# Substitutions in a nanobody against a Weeksellaceae peptidase M56 protein

The surface that this nanobody covered on its target, a peptidase M56 domain-containing protein from Weeksellaceae, was a patch of helices and loops where aromatic and aliphatic side chains lay among charged ones. Every structure and every effect on binding described here was computed by a predictive model, and none was measured.

Target sequence: MIIIWQWLLKNTKISGITLYPFILLRSPELRRNRILLNHEKIHLRQQLELLIVLFYVWYILEYLYWYLRLGNAHRAYQSISFEREAFSYEHDFNYLRKRKIWGFRKFIGKQAGA

Starting nanobody: DVQLVESGGGLVQPGGSLRLSCAASGFTSDISSLSWFRQAPGKEREFIGAISLYTDETYYADSEKGRFTISRDNSKNTLYLQMNSLRPEDTAVYYCAARRFSPYDYDYYYGYWGQGTLVTVSS

Backbone model:
């Protein structure tokens, strides 16, 4: 389900986030952005597979791990396995049909730009 | 900042071929994928295809599979679009775009865009 929540997101400059079962978009025109929507739908699948709560715990732990290693918030974000999966396949509109359970596993431990 | 410069556009006869190039420069380590788009006069910008810099896999719009090939040269940071069997309907401005690994750049599909190169397919 797609929700436009400009008030929450406009100050963050984030285009969209996924909070199962919702995809929150910063502006109405982003509803037509197929790549953004596919990206966030990959996150919906990740959250469902990890029973939502485990997804957030894992996400935070990976972020903290990379932040402590890299000392840079942006680089830590780029290194999170969930995000690396989503960015790698956001152009593949058939990816979710063929995605194996826990598809993010291939990206665990891989630093951004490596 | 990433700068993208397209080249290789021009006038070509129907059935001909062209290869477009996109030179990427600047802070390119922050890029997750490179893509080609086109925009015909009076029409919306249309996705052609992309290559993931992380997996080296290519993805194409369904309508463009078979005639267009995307590749890149890692040593030159250059993206290519090989277009074969060109038709007058392929006349458009062709754009190179770079997807920043960032949640912020979806307002316009990608964070960085080139100026475009015109391809005209005409007798």
């Amino acid at each position: 389900m797609i929700i436009i929540w400009q008030w929450l997101l406009k100050n963050t400059k984030i285009s969209g986030i996924t909070l199962y079962p919702f995809i929150l978009l910063r502006s109405p025109e982003l509803r037509r952005n197929r790549i953004l929507l596919n990206h966030e739908k990959i996150h919906l699948r990740q959250q469902l597979e990890l029973l939502i709560v485990l997804f957030y715990v894992w996400y935070i732990l990976e972020y903290l791990y990379w932040y402590l290693r890299l000392g840079n918030a942006h680089r830590a974000y780029q290194s999170i396995s969930f995000e690396r999966e989503a960015f790698s396949y956001e152009h593949d509109f058939n990816y979710l049909r063929k995605r194996k359970i826990w598809g993010f596993r291939k990206f665990i431990g891989k630093q951004a730009g490596a | 900042d990433v700068q993208l410069v397209e080249s290789g556009g021009g006038l070509v006869q129907p059935g001909g071929s062209l290869r477009l190039s996109c030179a990427a420069s600047g802070f390119t380590s922050d890029i997750s994928s490179l893509s080609w788009f086109r925009q015909a006069p009076g029409k919306e910008r249309e996705f052609i295809g992309a290559i993931s810099l992380y997996t080296d896999e290519t993805y194409y719009a369904d309508s463009e599979k078979g005639r267009f090939t995307i590749s890149r040269d890692n040593s030159k940071n250059t993206l290519y679009l090989q277009m074969n069997s060109l038709r007058p309907e392929d006349t458009a401005v062709y754009y190179c775009a770079a997807r920043r690994f960032s949640p912020y750049d979806y307002d316009y599909y990608y964070g960085y865009w080139g100026q475009g190169t015109l391809v005209t397919v005409s007798s």

Residues are numbered sequentially along each chain, without an antibody numbering scheme, and belong to the nanobody unless assigned to the target. Each variant was built on and compared with the template, meaning the best design up to that point.

## 1. Positions 32 and 54

The predicted outcome of tyrosine in place of Ser32 and phenylalanine in place of Tyr54 was a loss of binding. Ser32 in CDR1 had rested against target Phe87, while Tyr54 in CDR2 had only grazed target Arg84 and Ser88. The variant could not be placed reliably. A ring at position 32 may have crowded the interface, but neither substitution was tested alone.

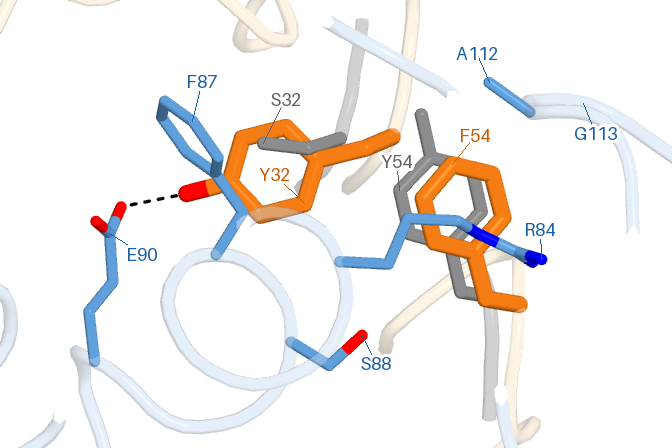
Tyrosine in place of Ser32 and phenylalanine in place of Tyr54, with old side chains gray, new ones orange and target residues, including Arg84, Phe87 and Ser88, blue. These views use one predicted model apiece and draw its polar contacts as dashes; the text goes by what most predictions agree on, which may be fewer bonds.

## 2. Positions 100 and 104

With isoleucine in place of Arg100 and glycine in place of Tyr104, both in CDR3, predicted binding went down. Arg100 had made little contact, whereas Tyr104 had lain against target Lys13 and Ile14. No dependable pose emerged, though glycine plausibly removed that packing and loosened the loop.

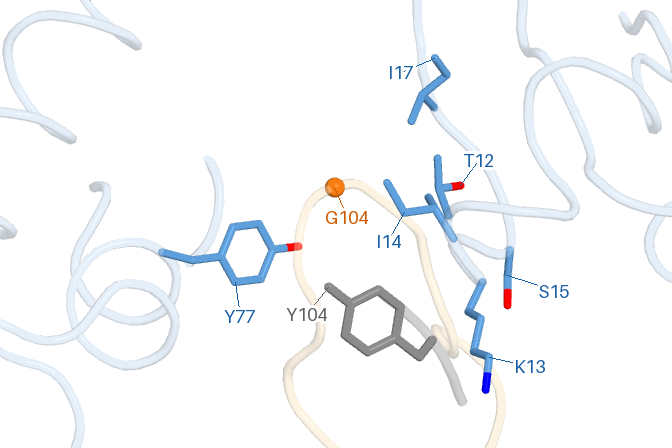
Glycine in place of Tyr104, overlaid on the template's pose near target Lys13, Ile14 and Ser15.

## 3. Position 109

What threonine in place of Tyr109 produced was essentially unaltered predicted binding, and the template was kept. The CDR3 tyrosine had touched target Asn33, while the shorter threonine found no lasting partner, suggesting that this contact contributed little.

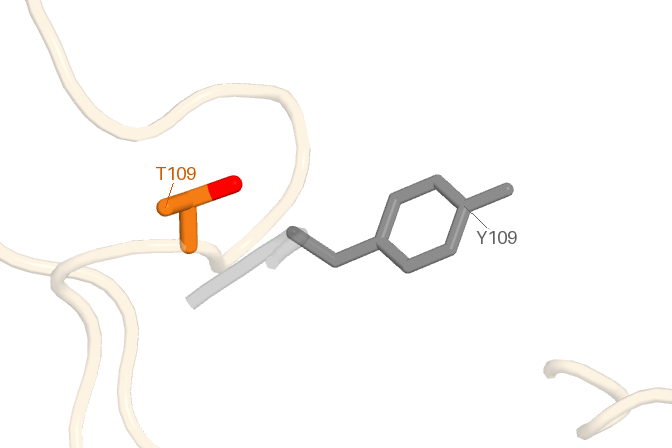
Threonine in place of Tyr109, with the template overlaid on the variant's pose.

## 4. Positions 33 and 104

The outcome of asparagine in place of Ser33 and phenylalanine in place of Tyr104 was a computed loss of binding. Ser33 in CDR1 had just brushed target His91, and Tyr104 had met target Lys13 and Ile14. Without a trustworthy pose, the contacts could not show whether added bulk at 33 or the missing hydroxyl at 104 mattered.

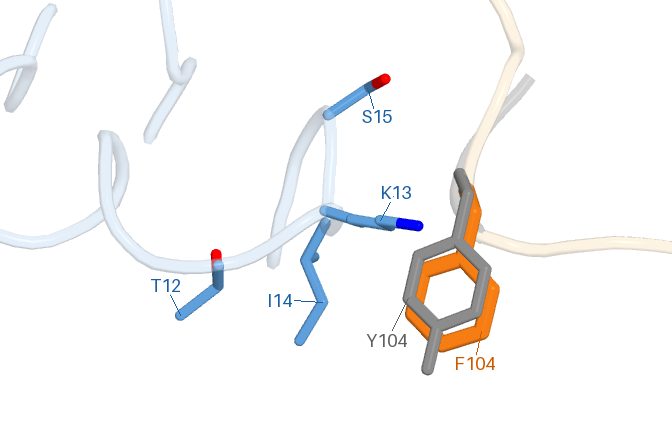
Phenylalanine in place of Tyr104, near target Lys13, Ile14 and Ser15.

## 5. Position 55

With valine in place of Thr55, predicted binding went up. The CDR2 threonine had scarcely reached target Ser88 and Tyr89, but valine packed against both and against target Phe107. Valine has a methyl where threonine has a hydroxyl, which probably suited these aromatic neighbours. Although Asp30 lost its hydrogen bond to target His74, this variant became the template.

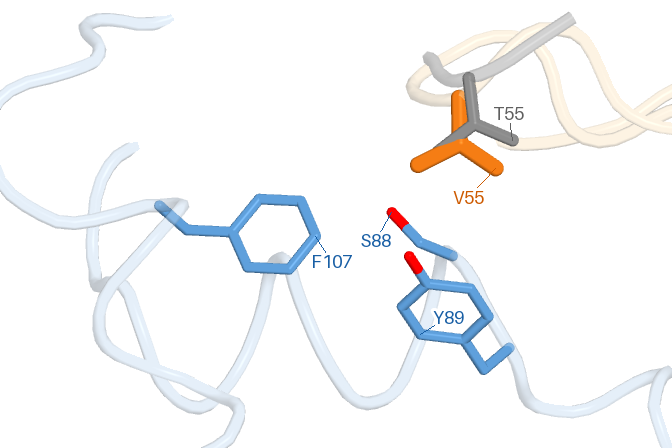
Valine in place of Thr55, near target Ser88, Tyr89 and Phe107.

## 6. Positions 54 and 103

Leucine in place of Tyr54 and glutamate in place of Pro103 produced tighter predicted binding. Leucine settled against target Arg84, Phe87 and Ser88, a helical surface that tyrosine had only skimmed. In CDR3, glutamate leaned on target Tyr77 as proline had, and elsewhere Asp30 regained its bond to target His74. The branched leucine may have fitted the helix better, but its share was not isolated. Both substitutions entered the template.

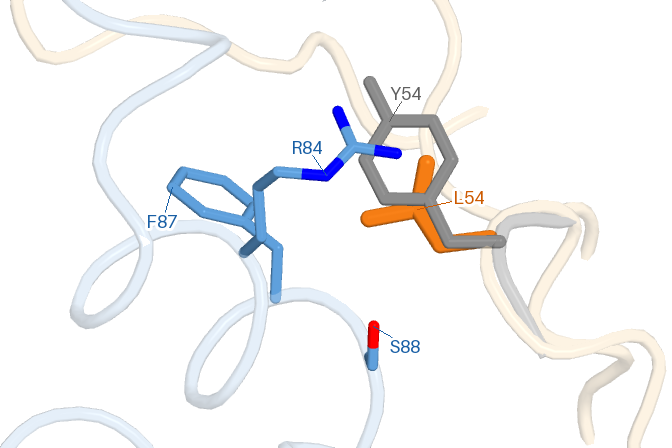
Leucine in place of Tyr54, near target Arg84, Phe87 and Ser88.

## 7. Position 52

The modelled outcome of glutamine in place of Ser52 was a loss of binding. This CDR2 serine had hydrogen-bonded to the backbone of target Ser88. Glutamine still touched that residue but bonded to target His91 instead. Glu44 lost its salt bridge to target Arg32, and Phe47 and Leu54 parted from target Ile35 and Phe87, respectively. The longer side chain seemingly shifted the nanobody's seating.

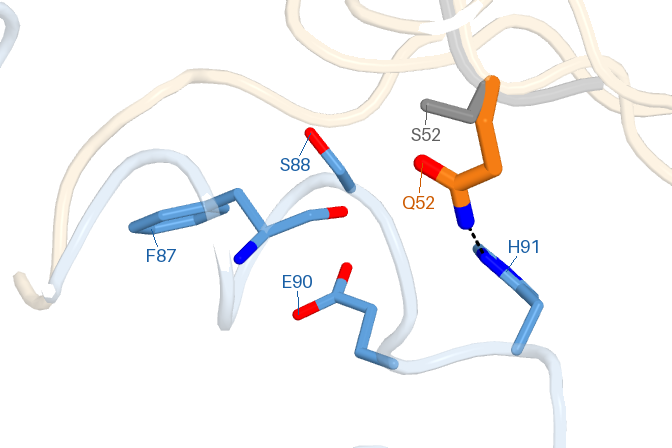
Glutamine in place of Ser52, near target Ser88 and His91.

## 8. Positions 101 and 102

With leucine in place of Phe101 and phenylalanine in place of Ser102, predicted binding went down sharply. Phe101 in CDR3 had nestled among target Tyr77, Gln78, Glu83, Arg84 and Phe87, with a backbone hydrogen bond to target Gln78. Leucine kept only the packing against target Gln78 and Phe87.

Phe102 took over much of the vacated surface, which serine had hardly touched, and Tyr104 gained hydrogen bonds to target Ser15 and Tyr77. However, Asp30 lost its bonds to target His74 and Gln78, and Ser32 left target Phe87. Moving the ring along the loop apparently came at the expense of CDR1.

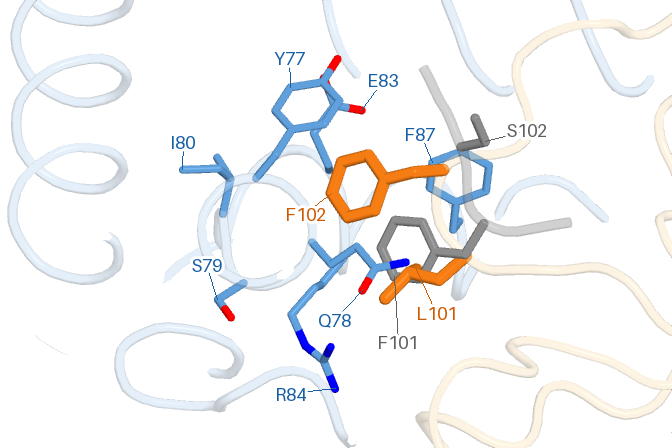
Leucine in place of Phe101 and phenylalanine in place of Ser102, near target Tyr77, Gln78, Glu83 and Phe87.

## 9. Positions 30 and 32

What phenylalanine in place of Asp30 and arginine in place of Ser32 produced was much weaker predicted binding. No reliable pose was found. A phenyl ring could not replace the aspartate's hydrogen bonds to target His74 and Gln78, and arginine may have been too large beside target Phe87.

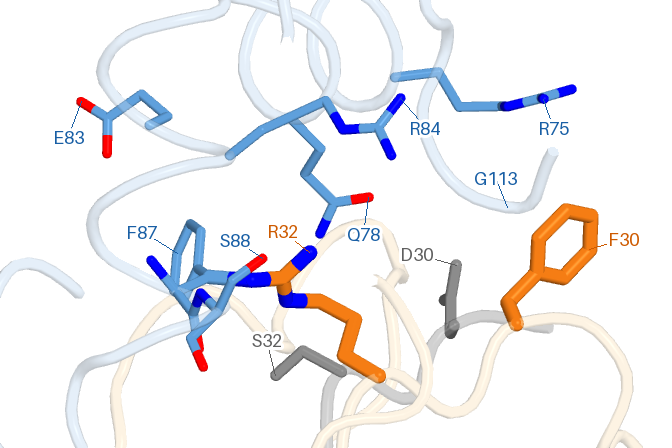
Phenylalanine in place of Asp30 and arginine in place of Ser32, near target Gln78, Arg84 and Phe87.

## 10. Positions 52 and 103

The outcome of leucine in place of Ser52 and tyrosine in place of Glu103 was a large predicted loss of binding. Leucine lacked the hydroxyl that had bonded to the backbone of target Ser88, a possible cause in keeping with variant 7. The pose was too uncertain to tell whether tyrosine preserved the glutamate's contact with target Tyr77.

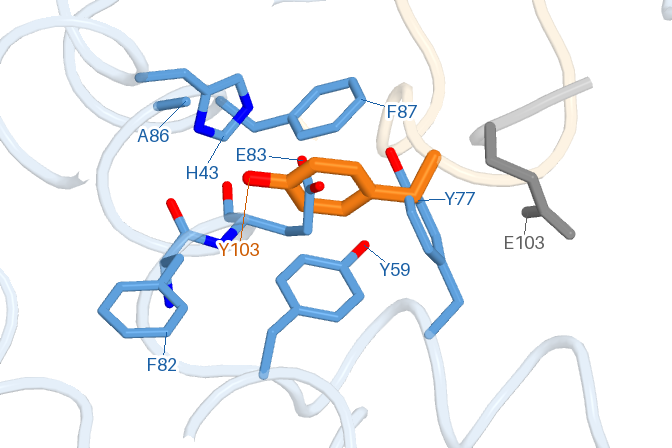
Tyrosine in place of Glu103, overlaid on the template's pose near target Tyr77, Phe82 and Glu83.

## 11. Positions 33 and 103

With alanine in place of Ser33 and phenylalanine in place of Glu103, computed binding went up. Alanine, like serine, stayed at the fringe of target His91. Phenylalanine kept the contact with target Tyr77 and also reached target Ile14, while Phe37 and Tyr110 gained packing against target Ile35 and His91, respectively. A nonpolar ring plausibly suited position 103 better than a charge, though alanine may also have helped. Both were carried into the template.

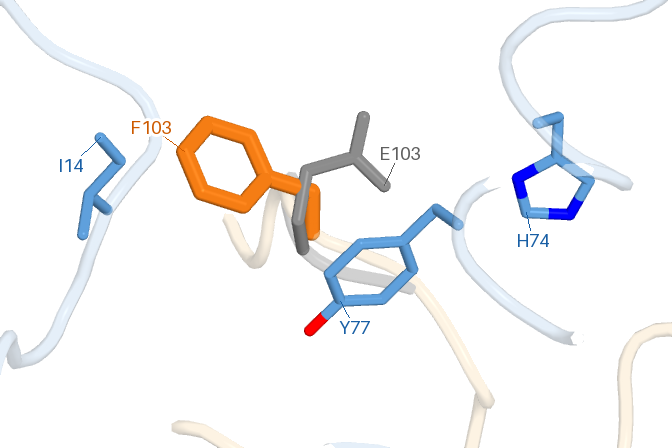
Phenylalanine in place of Glu103, near target Ile14, His74 and Tyr77.

## 12. Positions 55 and 101

Histidine in place of Val55 and leucine in place of Phe101 produced weaker modelled binding. Histidine stayed on target Ser88 and Tyr89 but missed target Phe107, and leucine gave up target Tyr77, Glu83 and Arg84. Ser52 also lost its hydrogen bond, and Tyr104 left target Ile14. A new salt bridge from Asp105 to target Arg26 apparently could not make up for these losses.

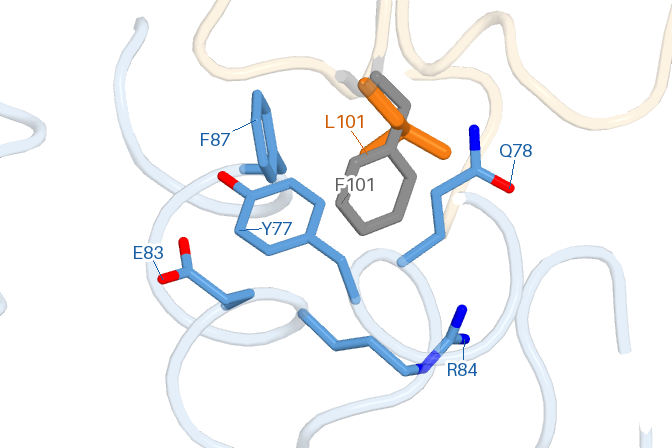
Leucine in place of Phe101, near target Tyr77, Gln78, Glu83, Arg84 and Phe87.

## 13. Position 32

The predicted outcome of methionine in place of Ser32 was a loss of binding. Methionine touched target Phe87 as serine had, but Leu54 exchanged that residue for target Phe107. Although Phe103 gained backbone hydrogen bonding to target Ser15, the extra bulk may have pushed Leu54 from a better position.

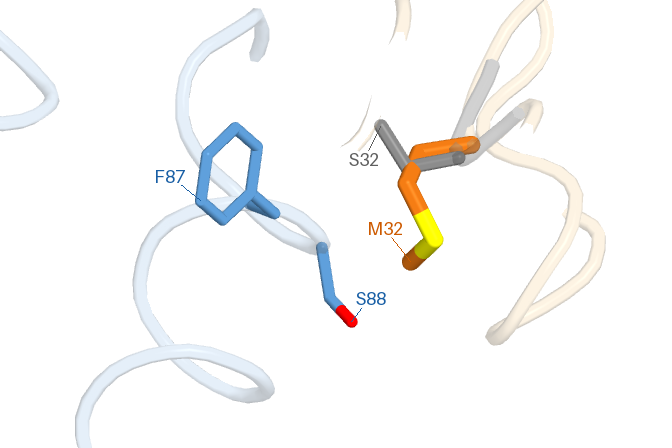
Methionine in place of Ser32, near target Phe87 and Ser88.

## 14. Positions 99 and 109

With alanine in place of Arg99 and histidine in place of Tyr109, predicted binding fell steeply. Arg99 in CDR3 had lain along target Phe87 and formed a salt bridge with target Glu90, and alanine did neither. Tyr109, which in this template covered target Ser15, Ile35 and Leu36, gave way to a histidine that met target Phe87 and hydrogen-bonded to target Glu90. Phe37 also lost target Ile35. Histidine seemed a poor stand-in for the arginine, and it left a hydrophobic patch behind.

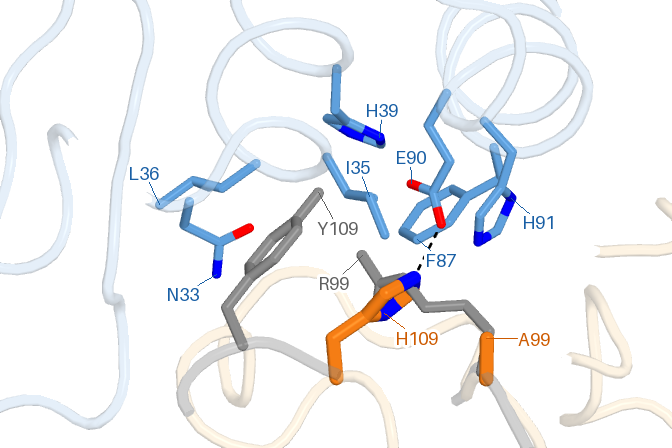
Alanine in place of Arg99 and histidine in place of Tyr109, near target Ile35, Leu36, Phe87 and Glu90.

## 15. Positions 50 and 55

What arginine in place of Ala50 and leucine in place of Val55 produced was far weaker computed binding. Ala50 in CDR2 had sat against target His91, and Val55 against target Ser88, Tyr89 and Phe107. Either larger side chain might have overfilled its space, but no credible pose was available to confirm this.

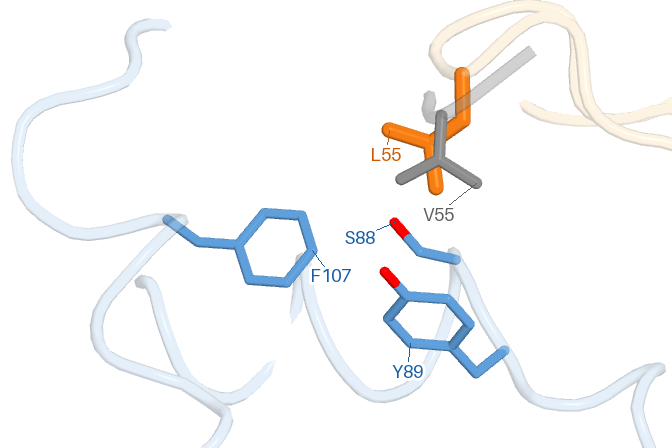
Leucine in place of Val55, overlaid on the template's pose near target Ser88, Tyr89 and Phe107.

## 16. Positions 55 and 99

The outcome of glutamate in place of Val55 and lysine in place of Arg99 was a large loss of predicted binding. Glutamate retained target Phe107 and formed a salt bridge with target Lys106, but left target Ser88 and Tyr89. Lysine kept the salt bridge to target Glu90 without arginine's packing, and Ser52 lost its hydrogen bond. Charge pairing did not appear to compensate for a poorer fit.

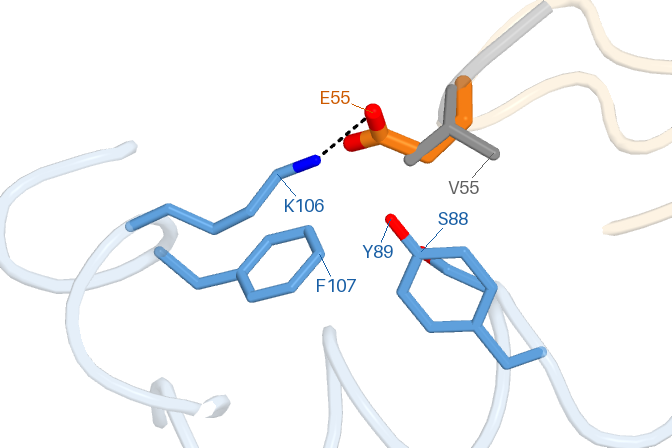
Glutamate in place of Val55, near target Ser88, Tyr89, Lys106 and Phe107.

## The resulting design

Variant 11 was the best overall, carrying alanine in place of Ser33, leucine in place of Tyr54, valine in place of Thr55 and phenylalanine in place of Pro103. Its predicted binding was far better than the starting nanobody's, and its interface was modelled with moderate confidence.

Final nanobody: DVQLVESGGGLVQPGGSLRLSCAASGFTSDISALSWFRQAPGKEREFIGAISLLVDETYYADSEKGRFTISRDNSKNTLYLQMNSLRPEDTAVYYCAARRFSFYDYDYYYGYWGQGTLVTVSS

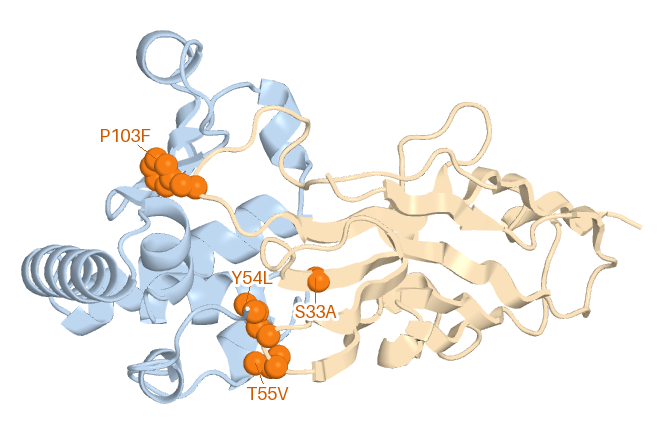
The whole final complex, with the target pale blue, the nanobody pale orange and side chains that differ from the start as orange spheres.

## What the predictions favored

The predictions favored close nonpolar packing around a retained core. That core comprised the Phe101 ring among target Tyr77, Arg84 and Phe87, Arg99 both packing and pairing with target Glu90, and hydrogen bonds from Asp30 to target His74 and Gln78 and from Ser52 to the backbone of target Ser88. Phe47, Ala50, Tyr59 and Tyr110 surrounded target His91.

Around this core, the favored side chains were a compact, hydrophobic valine at 55, leucine at 54 against the helix, and phenylalanine at 103 between target Ile14 and Tyr77. The predictions argued against enlarging Ser32 or Ser52, even where new contacts appeared. Less certainly, because these substitutions came in pairs, they also argued against replacing Asp30, Arg99, Phe101 or Tyr104, placing a bulky charged residue at 50, or putting histidine or glutamate at 55.